# Reading a minibinder's interface with a Rhodobacterales PAS domain protein

The starting design was a 65-residue, four-helix minibinder that sat with its third helix against a hydrophobic patch on a PAS domain-containing protein from Rhodobacterales. All structures and effects on binding here were computational calls from a model of the interface, not measurements.

Target: MSQESTVVDLEAHRKALIPTGKDALLAYWNEIGGALDVPGRDAIDPARISGLLGEIVLIERIAPRQAKIRLAGQAIGNAVGIEPRGMPMTSLISTASRGALEDAMEALFDRPSMVELELAGPKTPFRRRMHGELLLLPLRDREDQITRAICYASLPERRTKAPLRFDIMDTRLRRLKARVAAPVQTNTPIFEDAERARDVLRRRQSFRIVDPV

Starting design: SDEEERRFAEEIKREVEESLPEEDREIFREFWESLLGQYGPFAMALLDPELALEKFRRHLEERRR

The predicted pose of the binder on its target:
């Protein structure tokens, strides 16, 4: 599992048999449709990933190469030291790595791709650099466009009060299957579901809360 | 922050509740508070309103048996 764990005791060996939070999110994302197509953001059921929520980030595309944080588990807030909601993804990343992040955002949403980022914390003279990682999995919005992503974040806690910004040390991309959007939007199966479709239609005109500022 | 997550979850709750027939609203409030207690405010902020309604409808069917 981790390259740091080559010499293990029995307890560490047991942990290697249990999927990591990253692997659990990926398996779930595949289960809700990711194996065949980019699934909808609306398919995410928090009850199915309740053990991971502290490490989950939901992001939204705001420009071709940029995204903002819509929701963030407590681990993200702990790492950045301020409220992460509404901040751009660049708030997590060093200036030197901004271009790599922007390339990753473009690939995430446009190719589309699964993205894995290996992160390192600030260089310090007398300590090993802190290690982090992000797994980013694209999601479709209500208009069937790939403009969201659910992410698993493994970020270290800050050693000082200063916010952490990470260097991107490695980027791995995996091109995903995706159907062409839009042609089925007007033939909405949701409107053909009996009573639920009727109730949902009445409420869609009033729902804007899922897309906060 | 936990406080902002609670605020967003509450806004979702309110809008879903307002979309329901009045006869179902008290039951919905109880249902919502049960989920909130079980999963916490982050989960409720992540939950899509359409999925929340699907879960509620299933809850109503089970309750009426």
């Amino acid at each position: 599992m981790s390259q740091e764990s080559t010499v293990v005791d029995l307890e560490a060996h047991r942990k290697a048999l249990i999927p990591t939070g990253k692997d659990a999110l990926l398996a779930y994302w595949n289960e809700i449709g990711g194996a065949l197509d980019v699934p909808g953001r609306d398919a995410i059921d928090p009850a199915r990933i309740s053990g991971l929520l502290g490490e989950i980030v939901l992001i939204e595309r705001i420009a071709p190469r940029q995204a903002k944080i819509r929701l963030a588990g407590q681990a993200i807030g702990n790492a950045v030291g301020i409220e992460p909601r509404g901040m751009p993804m660049t708030s997590l990343i060093s200036t030197a790595s901004r271009g790599a992040l922007e390339d990753a955002m473009e690939a995430l949403f446009d190719r589309p791709s699964m993205v894995e980022l290996e992160l390192a914390g600030p260089k310090t003279p007398f300590r090993r650099r802190m290690h982090g990682e992000l797994l980013l999995l694209p999601l479709r919005d209500r208009e069937d466009q790939i403009t969201r992503a659910i992410c698993y974040a493994s970020l270290p806690e800050r050693r000082t009060k200063a916010p952490l910004r990470f260097d991107i040390m490695d980027t791995r991309l995996r091109r995903l299957k995706a159907r062409v959007a839009a042609p089925v939007q007007t033939n909405t199966p949701i409107f053909e579901d009996a009573e639920r479709a009727r109730d949902v239609l009445r409420r869609r005109q009033s729902f804007r809360i899922v897309d906060p500022v | 922050s936990d406080e902002e997550e609670r605020r967003f979850a509450e806004e979702i709750k309110r809008e879903v509740e307002e979309s329901l027939p009045e006869e179902d609203r008290e039951i919905f409030r109880e249902f919502w508070e049960s989920l909130l207690g079980q999963y916490g405010p982050f989960a409720m902020a992540l939950l899509d309103p359409e999925l929340a309604l699907e879960k509620f409808r299933r809850h109503l069917e089970e309750r009426r048996r």

In binder helix 3, F42 nestled among target L53, I56, L71, A72 and G73, with the binder's A45 and L46 alongside. The following loop and helix 4 faced the acidic target residues D42 and D45, while helix 1 lay against target E83 and R85. Each mutant was made from the running best and compared with it.

## The hydrophobic patch

The first mutant combined L46M in helix 3 with L53D in helix 4, and its predicted effect was to reduce binding. Binder L46 had rested on target I44, P46 and L71, whereas binder L53 had no stable partner on the target. The model could not place this mutant reliably, and neither mutation could be blamed alone.

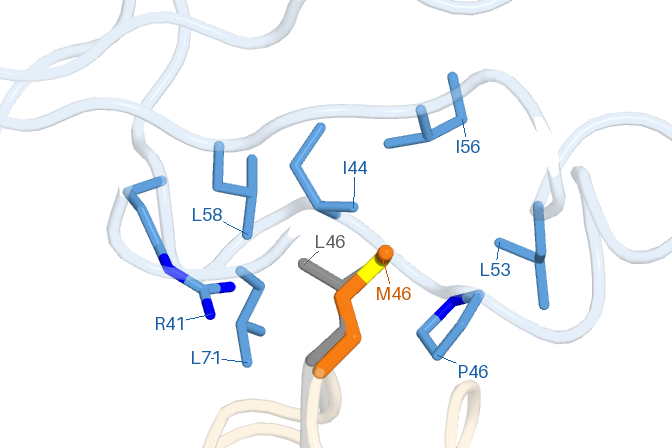
L46M near target I44, P46 and L71, with the old side chain gray, the new one orange and target residues blue. In every panel, a dashed line is a polar contact in that particular model; the text counts only contacts that most of the models share.

F42K, in helix 3, was computed to be strongly affinity-reducing. A charged side chain replaced the ring that had met target L53, I56 and L71, and no dependable binding mode emerged. Burying lysine among those nonpolar residues was probably costly.

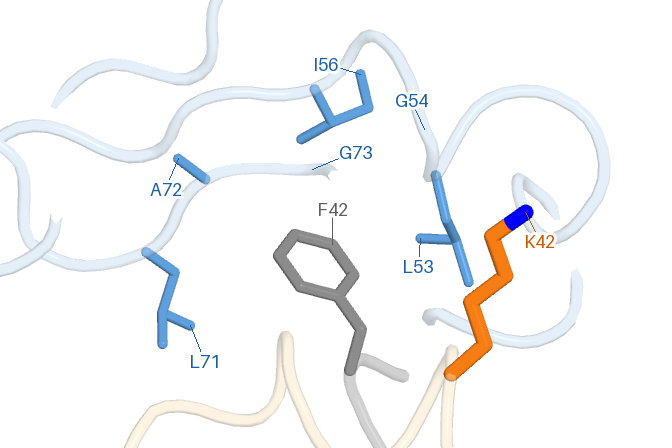
F42K among target L53, I56, L71 and A72.

With F42V, recognition of the target was predicted to deteriorate sharply. Valine kept the position hydrophobic, yet the binder's placement was again uncertain. That suggested the patch needed the size and shape of phenylalanine as well as its greasiness.

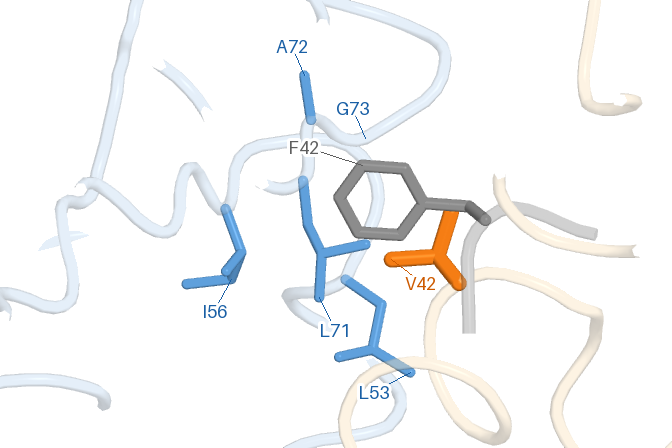
F42V with target L53, I56, L71, A72 and G73.

## Around the edges of the patch

After K55A in helix 4, modelled binding deteriorated greatly. The lysine had formed a salt bridge with target D45, which alanine cannot do, and the mutant did not dock convincingly. This charge pair likely helped hold helix 4 in place.

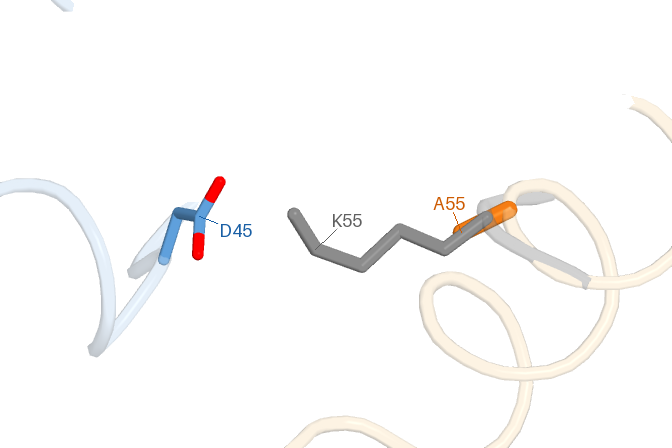
K55A beside target D45, with the mutant laid onto the earlier design's pose.

As far as predicted binding went, V16D in helix 1 was neutral. Neither side chain kept a consistent contact with the target, which probably explained the tolerance. The binder shifted and its E50 moved away from target D42, without a net benefit, so the starting design remained the running best.

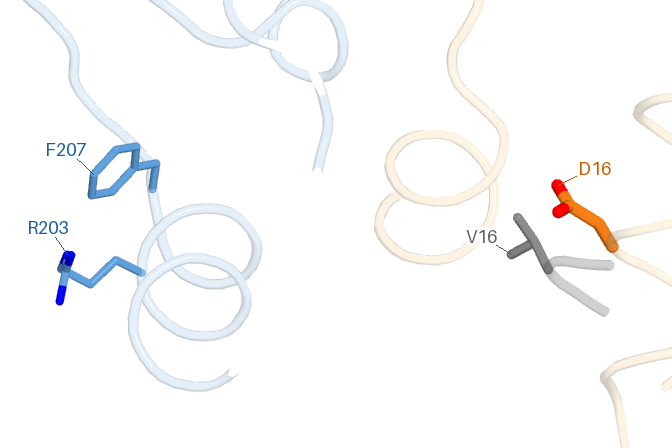
V16D shown with target R203 and F207.

What E5D in helix 1 and D48G in the loop after helix 3 did together was improve predicted binding. Binder D48 had made a salt bridge with target R142 but also pressed against the like-charged target D42. In the shifted pose, G48 only grazed target R41 and D42, while position 5 went from brushing target A72 to brushing target L71 and R85. Relief of repulsion was a plausible cause, though the mutations were not tested separately. Both were carried forward.

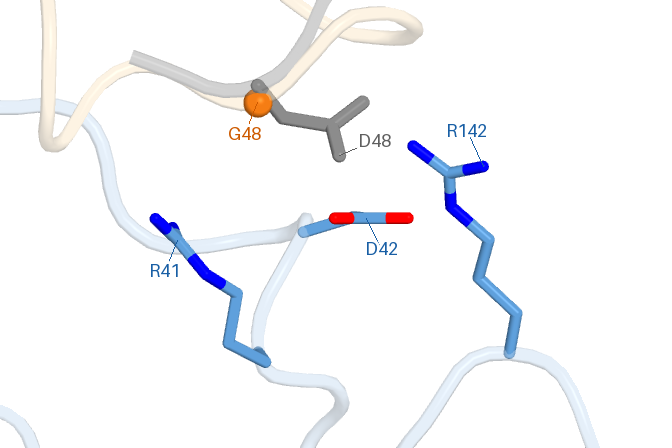
D48G with target R41, D42 and R142.

The computed call for A43L in helix 3 was strongly affinity-reducing. The binder's alanine had sat against target P46, and with leucine there the model found no trustworthy arrangement. There was probably too little room for a larger side chain.

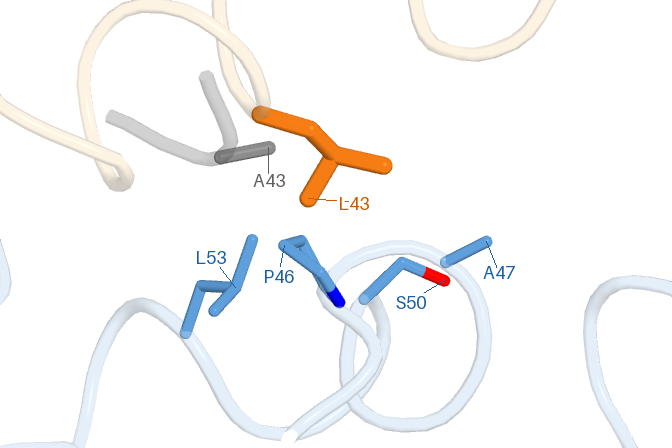
Binder A43L near target P46, A47, S50 and L53.

## The acidic stretch and the target's arginines

With L47M in the loop and E50R in helix 4, recognition was expected to improve. Methionine leaned on target P46 just as leucine had. At position 50, a glutamate uncomfortably close to target D42 became an arginine that lay against it and formed a salt bridge. The charge reversal looked the likelier explanation, but it was not isolated, and the pair joined the running best together.

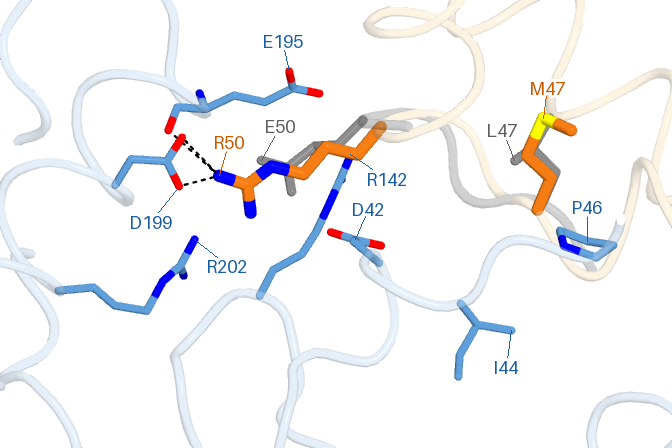
E50R and L47M with target D42, I44 and P46, the old binder laid onto the new pose.

Predicted binding after F8E in helix 1 remained comparable. The ring's packing against target L71 and R85 gave way to salt bridges with target R70 and R85. The pose also shifted, and binder E4 came to rest on target R85. The new interactions seemed to roughly repay the lost ones, and the mutation was not kept.

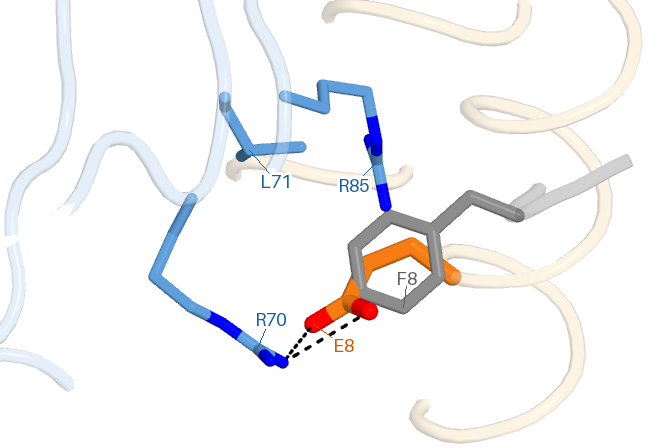
F8E with target R70, L71 and R85.

Combining F8E with R50K in helix 4 was also neutral in the model. E8 made the same salt bridges, while K50 still touched target D42 but lost the arginine's salt bridge to it. That bridge therefore appeared dispensable, at least with a positive side chain still present. The running best kept F8 and R50.

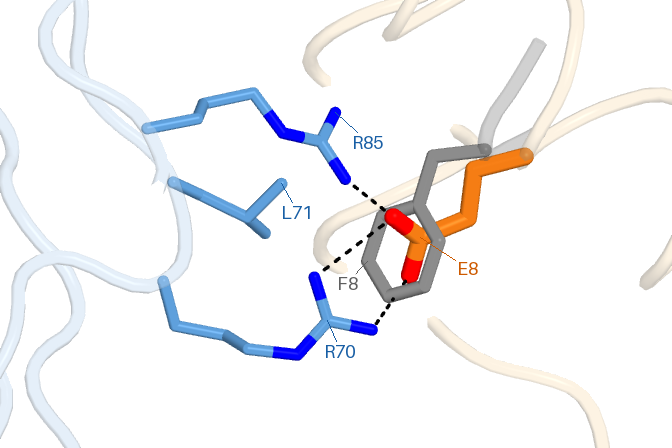
F8E in the double mutant, beside target R70, L71 and R85.

## Helix 3, the loop and helix 4

The predicted effect of A45I in helix 3 with M47R in the loop was to reduce binding severely. I45 still met target L71, and R47 stayed on target P46 while adding a salt bridge to target D45. However, binder K55 and L51 both lost their hold on D45, and L51 replaced R50 in packing against target D42. The new arginine may have competed with K55, although the extra bulk at position 45 could also have contributed.

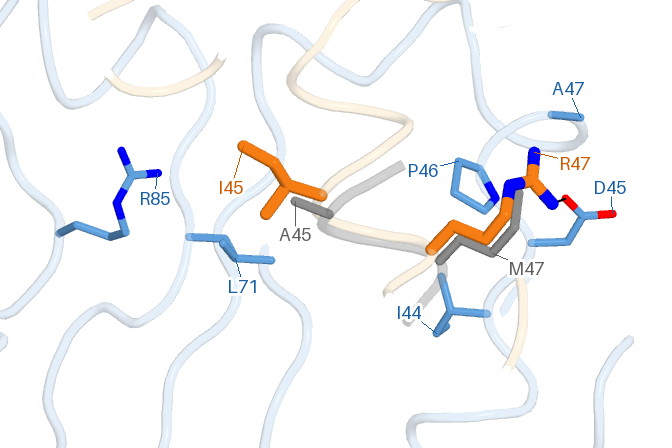
M47R and A45I with target D45, P46 and L71.

F42W with L46F, both in helix 3, came out as strongly affinity-reducing in the prediction. The original pair had covered the patch from target I44 and P46 across to L71 and G73, but the mutant had no well-defined pose. Enlarging both probably overfilled the site, though either alone might have been responsible.

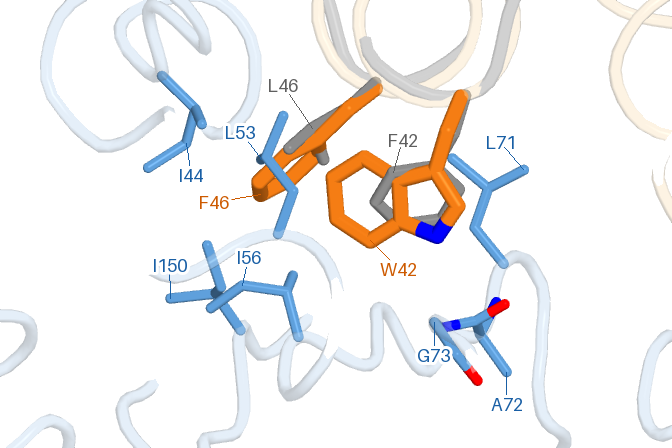
L46F and F42W among target I44, L53, I56 and L71, with the mutant laid onto the earlier design's pose.

With L51F in helix 4, recognition was expected to deteriorate badly. Leucine had lain against target D45, and the phenylalanine version could not be positioned with confidence. The rigid ring may have fitted poorly along this polar stretch.

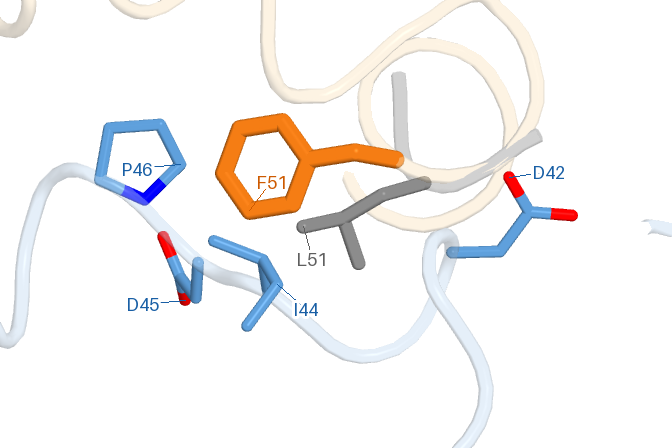
L51F near target D42, I44, D45 and P46, with the mutant laid onto the earlier design's pose.

Modelled binding after M47E in the loop fell steeply. Glutamate touched target P46 as methionine had, so the local contacts did not explain the loss. Extra negative charge near target D45 was one possibility. Elsewhere, binder E4 gained contact with target R85 but approached the like-charged target E83.

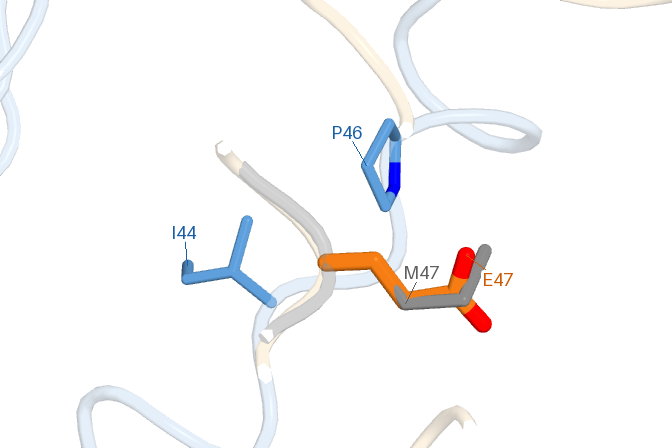
M47E beside target I44 and P46.

For predicted binding, L51K in helix 4 was highly beneficial. Where leucine had met only target D45, lysine lay along target A43, I44 and D45, and its backbone hydrogen-bonded to that of target D42. Binder L46 also reached target I56, M47 gained a backbone hydrogen bond to target R41, and E4 met target R85. A flexible, positive side chain probably let the region settle closer to the acidic stretch. This mutant became the running best.

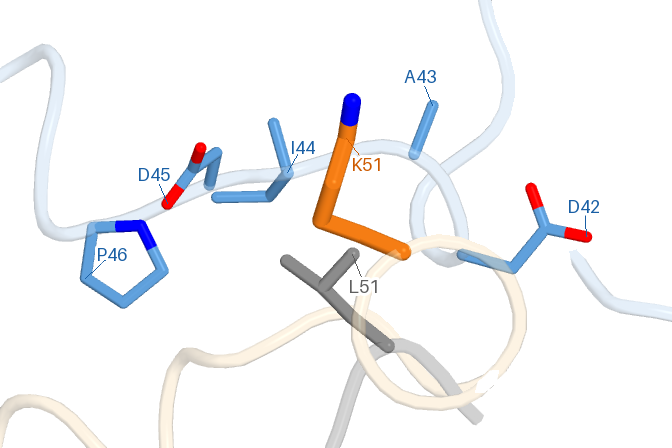
L51K along target D42, A43, I44, D45 and P46.

What K51Y did to computed binding was reduce it. Tyrosine kept the lysine's contacts and even added a hydrogen bond to target D45, but binder K55 lost its salt bridge to that residue. Giving up the bridge and a positive charge seemingly outweighed the new bond, so K51 stayed.

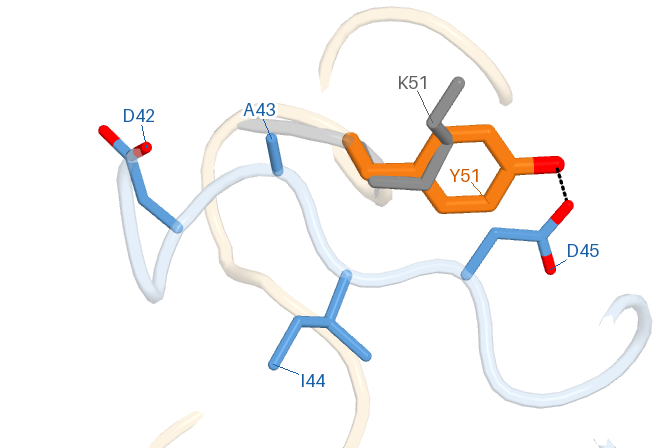
K51Y along target D42, A43, I44 and D45.

## The aromatic positions around target L71

I12Q in helix 1 with F42Q in helix 3 was predicted to be strongly affinity-reducing. Position 12 only skimmed target R41 before and after. Q42 touched target L53 and hydrogen-bonded to its backbone, but gave up target L71, A72 and G73. Binder L46, M47 and K51 also lost contacts with target I56, R41 and I44, respectively. Given the earlier single mutants, losing F42 was the likelier cause.

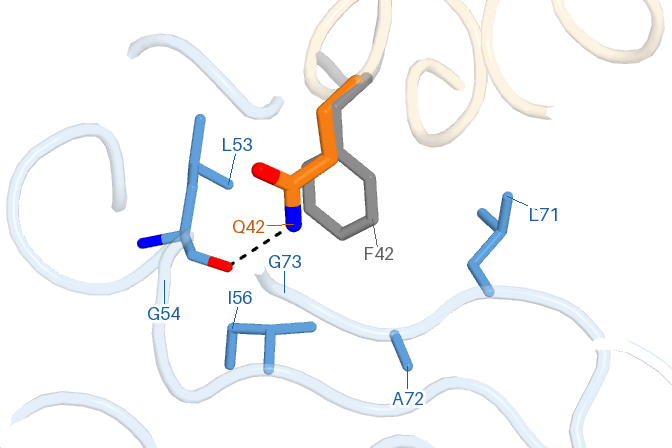
F42Q with target L53, I56, L71, A72 and G73.

With F8W in helix 1 and M47F in the loop, recognition was expected to deteriorate. W8 retained target R70 and L71 but lost R85. F47 kept the methionine's contacts and added packing against target D45, as did binder K55, while binder Y39 reached target S50. These contacts did not clearly explain the decline or single out either mutation, and neither was kept.

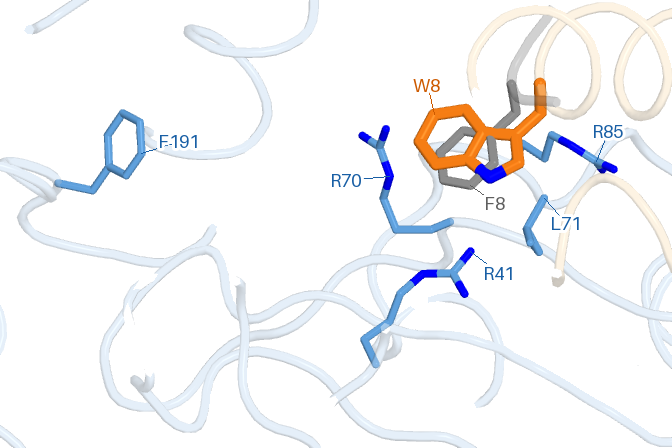
F8W with target R41, R70, L71 and R85.

## The whole interface

The best design overall carried E5D, L47M, D48G, E50R and L51K. It had a confidently modelled interface and was predicted to bind far better than the start.

Final design: SDEEDRRFAEEIKREVEESLPEEDREIFREFWESLLGQYGPFAMALMGPRKALEKFRRHLEERRR

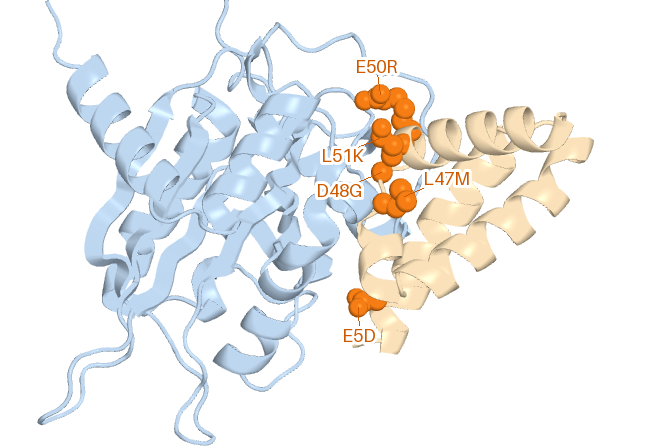
The final complex, with the target pale blue, the binder pale orange and side chains that differ from the start as orange spheres.

For this target, the predictions favored a closely fitted hydrophobic center: phenylalanine at binder position 42 against target L53 and L71 to G73, leucine at 46, and a small alanine at 43 against target P46. Alanine at 45 and leucine or methionine at 47 completed that surface, although positions 45 and 46 were only varied alongside other mutations.

Along target D42 to D45, they favored positive side chains: lysine at binder position 51, lysine at 55 for the salt bridge to target D45, and arginine or probably lysine at 50, with glycine at 48 in the preceding loop. Helix 1 was more forgiving, accepting phenylalanine or glutamate at 8 and valine or aspartate at 16.

The changes to avoid, by these predictions, were replacing binder F42, adding bulk to helix 3, putting an aromatic ring at position 51, facing the acidic stretch with acidic residues, and gaining a contact with target D45 at the expense of its salt bridge to binder K55.